The target is an HMA domain-containing protein from Phaseoleae.

Target sequence: MKQKIVIKLQMDCDKCRNKALKIAAEVPGVTSVSLEGDDNDRVAVTGVNVDMVCLANQLKKKFSSVTIPTVEDLIKADEEKKKKEEEKKKKEERLKKMLRAAL

Starting nanobody, numbered sequentially rather than by an antibody scheme: QVQLQESGGGLVQPGGSLRLSCAASGLIYSNDRMSWYRQAPGKERELVATTGLSDGSTQYADSVKGRFTISRDNAKNTVSLQMNSLKPEDTAVYYCNLFRFRRYQVDAYWGQGTQVTVSS

Here is the predicted structure of the unmutated complex.
């Protein structure tokens, strides 16, 4: 099953950010790792059957402030994606209706 | 996007040698790094050796230094691992890996793995 996990870390330099990316990319199941957030303070991990225990343990070896998302945070992110999809579909339907009326 | 295929695993006696091969297909960038990892039953996956595709830099785990040699053939997009003086503790599934480094992103590609068994 494909997963996306967003982790907040204390990363105060580009070397630290690159280290976080490399550590996460080595975890079994991970296919992509990227930085997110306004200050590049979040690491987004994408994969299939990601070993969450390994991910957390490996990051804690180098970073003292590791915040792992809760189930509720993941639900909020999914709900926001669904809202954006619905808004896009509504805009498309309104455009189609306008085009038909103009014919 | 990138497909990796390992070969060359098998059963070998202690002190023997094996040569693993990893063929990469698809779009390969000069700053990609290719590596060999291994995982024994009940243990975490560990890095064995890595090489840069353009700069030829190499790194080895301490447990294999002097016994294993990573090499590459850029014309065939192939990375090999020569394993000499094999020990029972080298028994594991060996995985080929490619890391693609982008600004603020790393993509990881993995092969299916090849079994290496060192036993008398």
């Amino acid at each position: 099953m494909k997963q996306k996990i967003v982790i907040k870390l204390q990363m105060d330099c580009d070397k630290c950010r690159n280290k976080a990316l490399k550590i996460a990319a080595e975890v079994p199941g991970v296919t992509s790792v990227s930085l997110e957030g306004d200050d590049n303070d979040r690491v987004a991990v994408t994969g299939v059957n990601v070993d969450m225990v390994c991910l957390a343990n490996q990051l804690k070896k180098k970073f003292s402030s590791v915040t792992i998302p809760t189930v509720e945070d993941l639900i909020k992110a999914d709900e926001e994606k669904k809202k954006k999809e619905e808004e896009k579909k509504k805009k498309e339907e309104r455009l189609k209706k306008m085009l038909r009326a103009a014919l | 996007q990138v497909q990796l295929q390992e070969s060359g695993g098998g059963l070998v006696q202690p002190g023997g040698s094996l040569r693993l091969s990893c063929a990469a297909s698809g779009l390969i960038y000069s700053n990609d790094r290719m590596s060999w990892y291994r995982q024994a039953p009940g243990k975490e996956r560990e890095l064995v050796a890595t090489t840069g595709l353009s700069d030829g830099s190499t790194q080895y785990a301490d447990s294999v230094k002097g016994r294993f040699t990573i090499s590459r053939d850029n014309a065939k997009n192939t990375v090999s691992l020569q394993m000499n003086s094999l020990k029972p503790e080298d028994t594991a599934v060996y995985y080929c890996n490619l890391f693609r480094f982008r600004r603020y992103q790393v993509d990881a590609y993995w092969g299916q793995g090849t079994q290496v068994t060192v036993s008398s």

None of these binders has been made or tested, so every structure and binding effect is a computed prediction.

Is the binder mutation Ala108→Ser likely to improve, impair or maintain binding? Ala108, in CDR3, rests against target Thr31, and their backbones share a hydrogen bond.

Prediction: It likely impairs binding, and the starting design remains the template, the design on which the next variant is built. The variant has no reliable placement on the target. A hydroxyl may be hard to accommodate so close to the paired backbones.

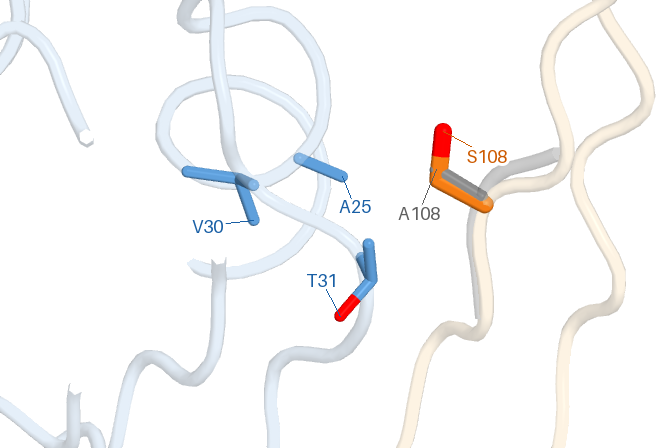
Ala108→Ser beside target Ala25, Val30 and Thr31, with the old side chain gray, the new one orange and target residues blue. Dashes in these pictures mark polar contacts in a single prediction; some don't hold up in repeat predictions, and the text doesn't count them.

Can you make Val106→Ile without losing binding? In CDR3, Val106 touches target Leu21 and Ala25 and forms a backbone hydrogen bond with target Val33.

Prediction: Yes, binding should improve, and this variant becomes the template. Ile106 keeps those contacts and also presses against target Lys22 and Val33. Its extra carbon probably fills the largely nonpolar space between the target's helix and strand more completely.

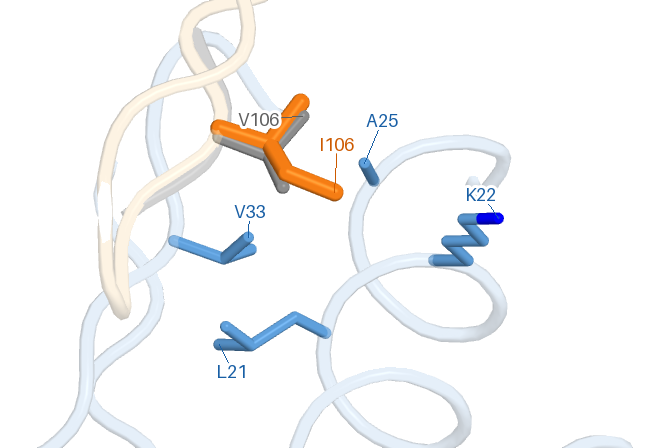
Val106→Ile among target Leu21, Lys22, Ala25 and Val33.

How does Asp107→Thr alter recognition of the target? This CDR3 aspartate makes a hydrogen bond to target Ser32.

Prediction: Recognition worsens greatly, so Asp107 stays. No dependable bound structure emerges. Threonine removes a negative charge and adds a branch next to the backbone, but there are no contacts to show whether either matters.

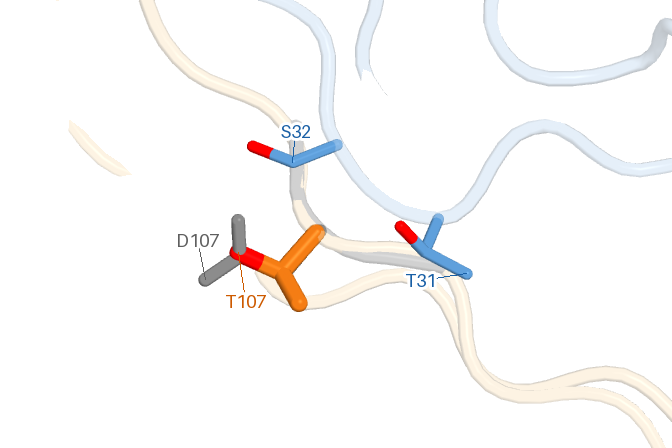
Asp107→Thr beside target Thr31 and Ser32.

Would Ile28→Leu, Phe99→Leu, Phe101→Ile and Gln105→Ser together strengthen, weaken or preserve binding? Ile28, in CDR1, has no lasting contact with the target. In CDR3, Phe99 lies against target Ala25 and Glu26, Phe101 meets target Lys22, and Gln105 hydrogen-bonds to target Ser32 while touching Ser34.

Prediction: They likely weaken it, and none is kept. Leu28 makes no steady contact, nor does Ile101. Leu99 retains only target Ala25, and Ser105 only target Ser34. Elsewhere, binder Tyr37 and Tyr104 lose their packing against target Glu26 and Leu35 respectively, and binder Glu44 loses its hydrogen bond to target Gln58. Binder Arg33 also ends up near target Lys22, another positive charge. Removing two aromatic rings may loosen the interface, though no single mutation can be blamed.

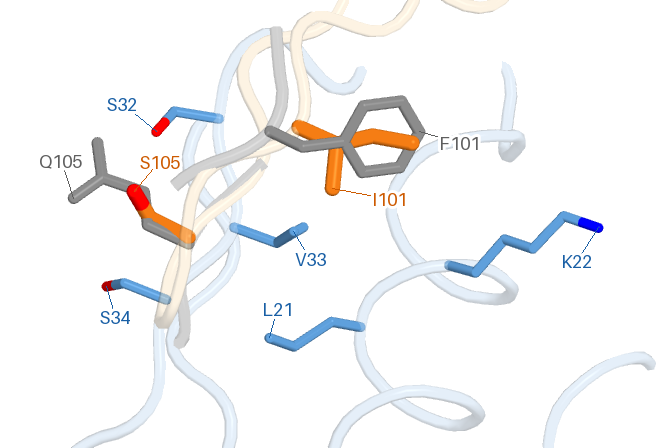
Gln105→Ser and Phe101→Ile with target Leu21, Lys22, Ser32, Val33 and Ser34.

Can Asp107→Ile go in at no cost to binding? The CDR3 aspartate it replaces is hydrogen-bonded to target Ser32.

Prediction: Yes, binding should hold about steady, though the template is unchanged. Ile107 only grazes target Thr31 and Ser32, which suggests that the hydrogen bond is dispensable. Isoleucine is uncharged and branched like threonine, so neither property alone explains threonine's poor result.

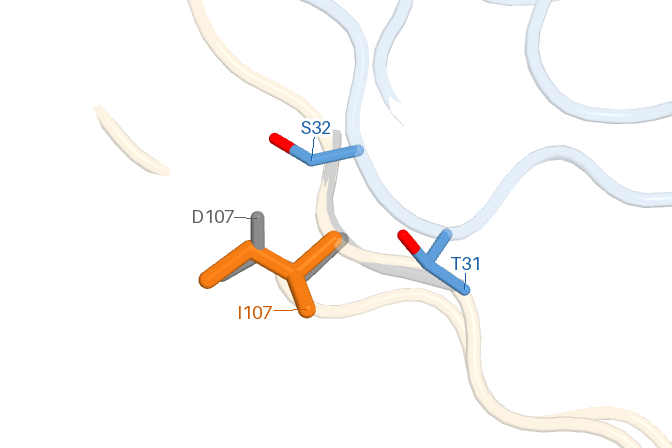
Asp107→Ile beside target Thr31 and Ser32.

What do Gln105→Ser, Ile106→Asn, Asp107→Asn and Ala108→Thr together do to recognition? The original CDR3 residues run along the target strand from Thr31 to Ser34, with Ile106 also reaching Leu21, Lys22 and Ala25 on the target helix.

Prediction: Recognition becomes much worse, and the template stands. The variant cannot be placed with confidence. A polar amide in the nonpolar space at 106 and a larger residue at 108 are both plausible causes, but their effects cannot be separated here.

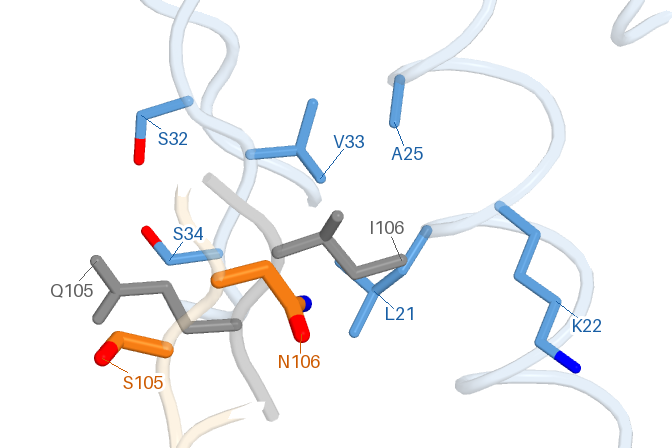
Ile106→Asn and Gln105→Ser, laid onto the template's pose, with target Leu21, Lys22, Ala25 and Ser32 to Ser34.

Do you expect Gly52→Arg to improve, impair or maintain binding? Gly52 sits in CDR2 and has no consistent contact with the target.

Prediction: It likely improves binding, and Arg52 joins Ile106 in the template. The arginine makes no consistent contact either, so the interface does not explain the gain. An indirect effect on the nanobody's own shape is possible.

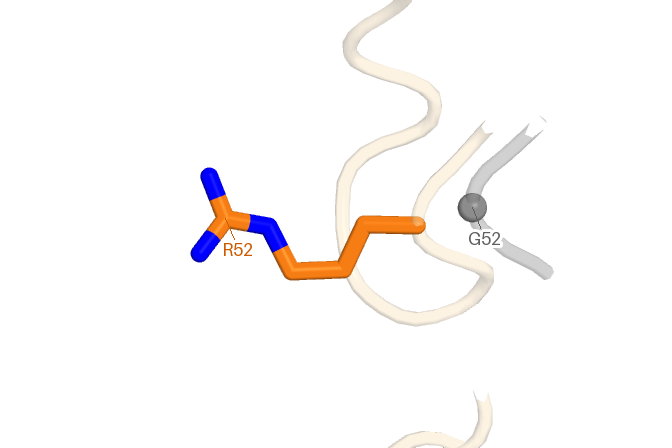
Gly52→Arg, with no target residue near enough to be drawn.

Can you introduce Ile106→Phe and still keep binding? Ile106 nestles among target Leu21, Lys22, Ala25 and Val33, and pairs its backbone with the last of these.

Prediction: No, binding likely drops sharply, and Ile106 is retained. The variant finds no convincing position on the target. Phenylalanine is hydrophobic too, but its rigid ring is probably too large for this space.

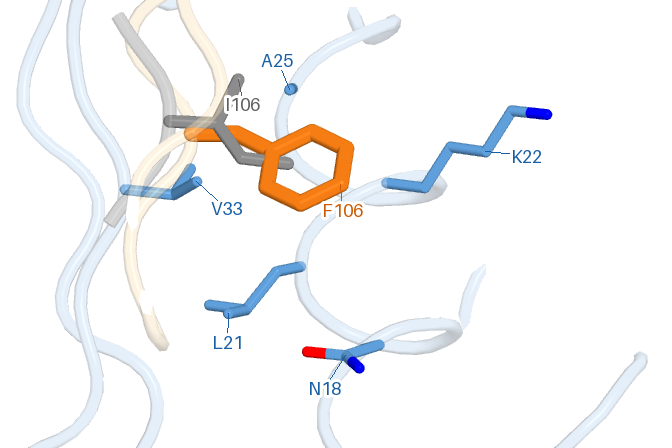
Ile106→Phe among target Asn18, Leu21, Lys22, Ala25 and Val33.

How does Ile106→Tyr affect recognition? It replaces the same CDR3 isoleucine, which bridges the target's helix and Val33 on its strand.

Prediction: Recognition is far poorer, and the mutation is dropped. The bound arrangement is again uncertain. Tyrosine presumably shares phenylalanine's problem of bulk, and its hydroxyl would need a partner if buried.

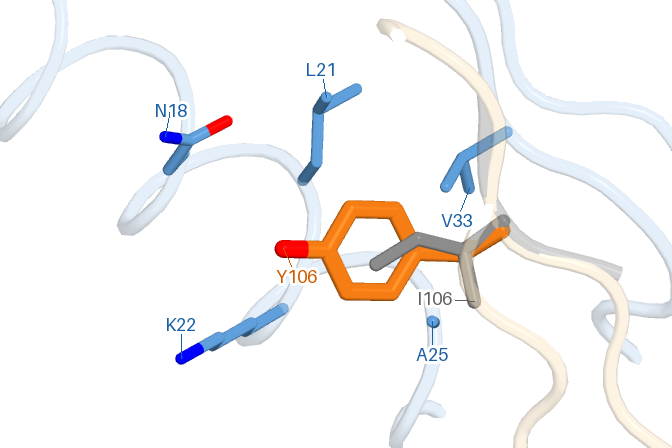
Ile106→Tyr among target Asn18, Leu21, Lys22, Ala25 and Val33.

Will Tyr104→Pro help binding, harm it or leave it alone? Tyr104, in CDR3, leans on target Leu35 and shares a backbone hydrogen bond with it.

Prediction: It likely does severe harm, so Tyr104 stays. No well-defined complex results. Proline has no backbone NH to donate and restricts the shape of the chain, so it may disrupt pairing with the target strand as well as removing the aromatic surface.

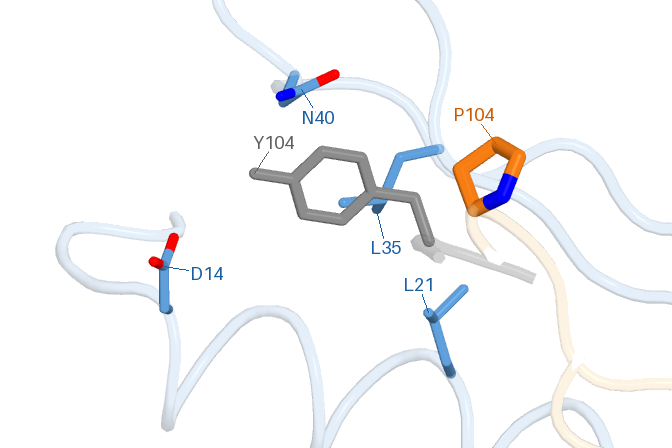
Tyr104→Pro, laid onto the template's pose, with target Asp14, Leu21, Leu35 and Asn40.

Is binding safe with Ala108→Asp? The small CDR3 alanine lies against target Thr31, linked backbone to backbone.

Prediction: No, binding is expected to fall steeply, and the template keeps Ala108. The variant lacks a trustworthy placement. Taken with the serine result, this suggests little tolerance here for larger, polar side chains, and a carboxylate would be especially costly to shield from water.

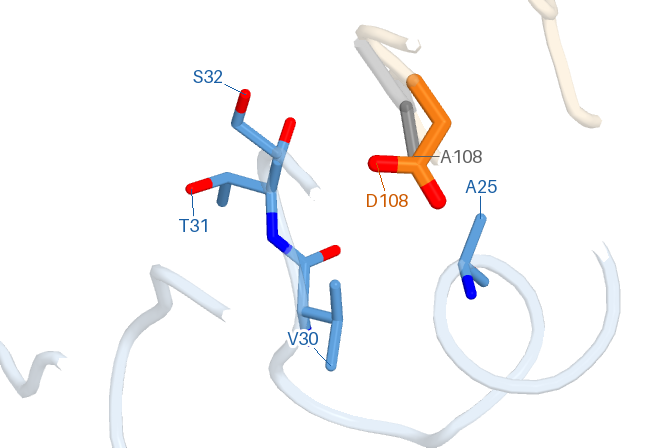
Ala108→Asp, laid onto the template's pose, with target Ala25, Val30, Thr31 and Ser32.

How does Arg102→Gly change the way the binder recognises the target? Arg102 belongs to CDR3 but has no regular partner on the target.

Prediction: Recognition is essentially unchanged, and the template stays as it is. Gly102 has no regular partner either. Since a long, charged side chain can go with so little effect, it probably contributes little to the interface.

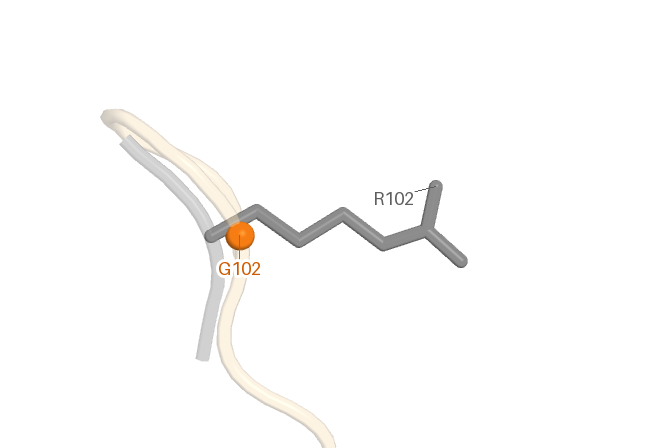
Arg102→Gly, with no target residue near enough to be drawn.

Are Phe99→Val, Gln105→Met, Ile106→Gly and Ala108→Val together likely to improve, impair or maintain binding? Within CDR3, Phe99 covers target Ala25 and Glu26, and Gln105 contacts target Ser32 and Ser34. Ile106 sits between the target's helix and strand, and Ala108 pairs with target Thr31.

Prediction: They likely impair it greatly, and all four are discarded. Where the variant would sit is unresolved. The set strips hydrophobic surface from 99 and 106 while adding bulk at 108, and any of its changes could contribute.

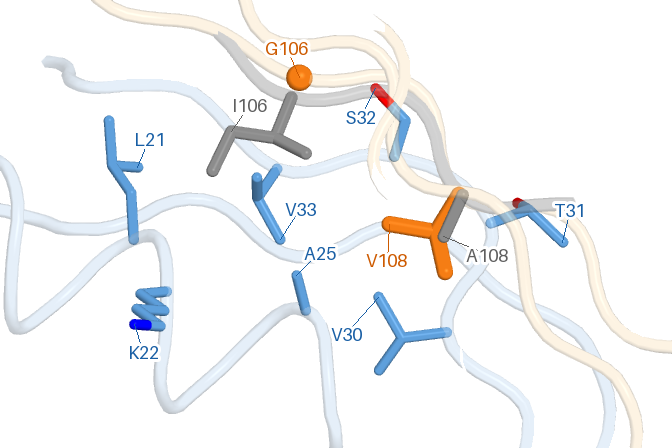
Ile106→Gly and Ala108→Val with target Leu21, Lys22, Ala25 and Val30 to Val33.

Can you make Ile106→Leu without giving up any binding? The isoleucine side chain touches target Leu21, Lys22, Ala25 and Val33.

Prediction: No, binding likely drops, so isoleucine remains. Leu106 keeps the backbone hydrogen bond to target Val33 and still meets Leu21 and Ala25, but it no longer packs against Lys22 or Val33. The two side chains are isomers, so the position of the branch seems to decide the fit.

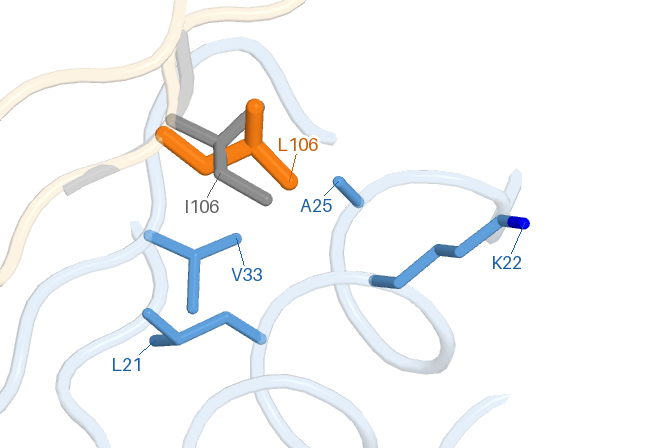
Ile106→Leu among target Leu21, Lys22, Ala25 and Val33.

What happens to recognition with Gln105→Trp? This CDR3 glutamine hydrogen-bonds to target Ser32 and rests on target Ser34.

Prediction: Recognition stays about the same, and the mutation is not adopted. Trp105 still rests on target Ser34, but neither it nor binder Asp107 hydrogen-bonds to target Ser32. Binder Tyr104 gains a hydrogen bond and packing with target Asp14, which may offset those losses.

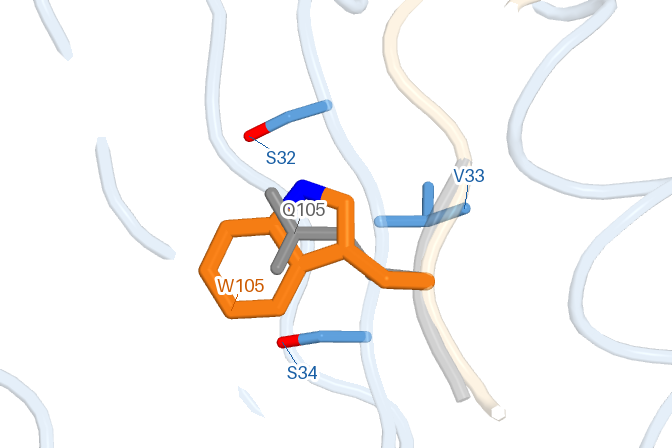
Gln105→Trp beside target Ser32, Val33 and Ser34.

Would Ile106→Gln strengthen, weaken or preserve binding? Ile106 lies against target Leu21, Lys22 and Ala25 on the helix and Val33 on the strand.

Prediction: It likely weakens binding severely, leaving the template unchanged. No credible bound structure is found. Glutamine is of broadly similar size, so the likelier difficulty is a polar amide among mostly nonpolar neighbours.

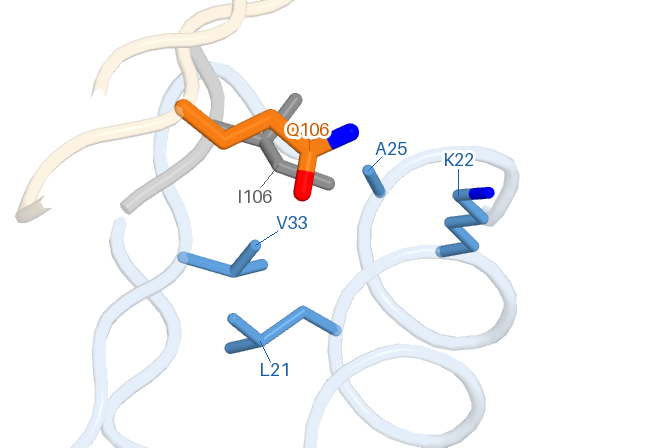
Ile106→Gln, laid onto the template's pose, with target Leu21, Lys22, Ala25 and Val33.

Can the binder take Gln105→Pro without a loss of binding? Gln105 contacts target Ser32 and Ser34, and lies between two CDR3 residues that bond to the target's backbone.

Prediction: No, binding should fall a long way, and proline is not kept. The variant has no clear position on the target. Because tryptophan is tolerated here, the likely cause is proline distorting the backbone that aligns binder residues 104 and 106.

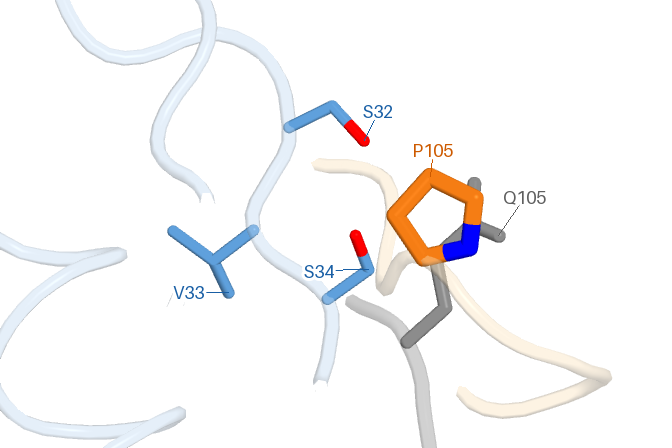
Gln105→Pro, laid onto the template's pose, with target Ser32, Val33 and Ser34.

How do Arg33→Glu, Gln105→Ser, Asp107→Lys and Ala108→Gly together alter recognition? Binder Arg33, in CDR1, has no stable target contact. In CDR3, Gln105 and Asp107 hydrogen-bond to target Ser32, Gln105 also touches target Ser34, and Ala108 packs and pairs with target Thr31.

Prediction: Recognition improves, and all four mutations enter the template. Glu33 forms a salt bridge with target Lys22, which binder Phe99 now touches too. Ser105 still meets target Ser34, Lys107 only brushes target Thr31 and Ser32, and Gly108 keeps the backbone hydrogen bond without the packing. The new charge pair plausibly outweighs the lost bonds to target Ser32, but no variant isolates its contribution.

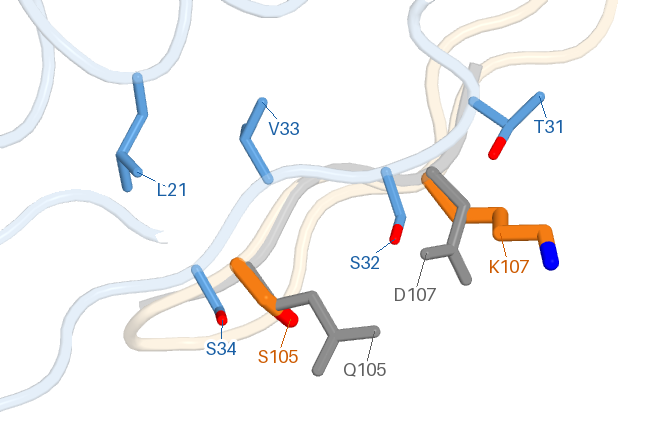
Gln105→Ser and Asp107→Lys with target Leu21 and Thr31 to Ser34.

This last template is the best design overall. It carries Arg33→Glu, Gly52→Arg, Gln105→Ser, Val106→Ile, Asp107→Lys and Ala108→Gly, and is predicted to bind far better than the starting nanobody, through a confidently modelled interface.

Final sequence: QVQLQESGGGLVQPGGSLRLSCAASGLIYSNDEMSWYRQAPGKERELVATTRLSDGSTQYADSVKGRFTISRDNAKNTVSLQMNSLKPEDTAVYYCNLFRFRRYSIKGYWGQGTQVTVSS

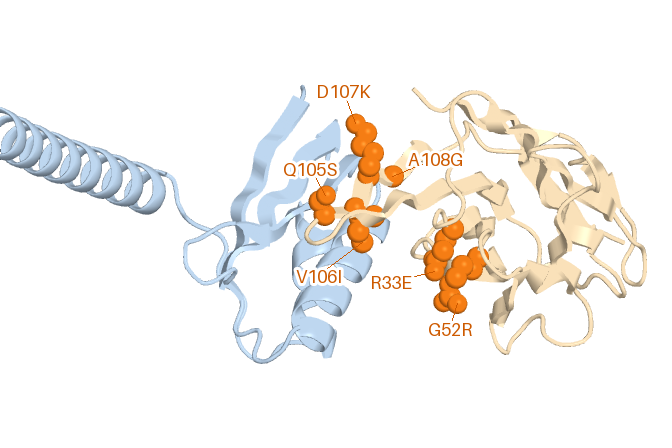
The whole final complex, with the target pale blue, the binder pale orange and the side chains that differ from the start as orange spheres.

The predictions favor a binder whose CDR3 lies along the target's strand, with backbone hydrogen bonds from binder positions 104, 106 and 108 to target Leu35, Val33 and Thr31 respectively. Position 106 needs a closely fitting hydrophobic side chain, and isoleucine does better than valine or leucine. Position 108 suits alanine or, in the final combination, glycine. Positions 105 and 107 allow more variety, and their hydrogen bonds to target Ser32 appear optional.

Around this core, the favored design sets Tyr104 against target Leu35, lays Phe99 across target Lys22, Ala25 and Glu26, and offers the negative charge of Glu33 to target Lys22. The framework takes part too: Tyr37 hydrogen-bonds to target Glu26, Arg45 rests on target Pro28, and Glu44 makes a hydrogen bond to target Gln58 and a salt bridge with target Lys61. Binder Arg52 is also favored, for reasons the contacts do not reveal.

The predictions argue against proline at binder position 104 or 105, aromatic or polar side chains at 106, threonine at 107, and serine or aspartate at 108.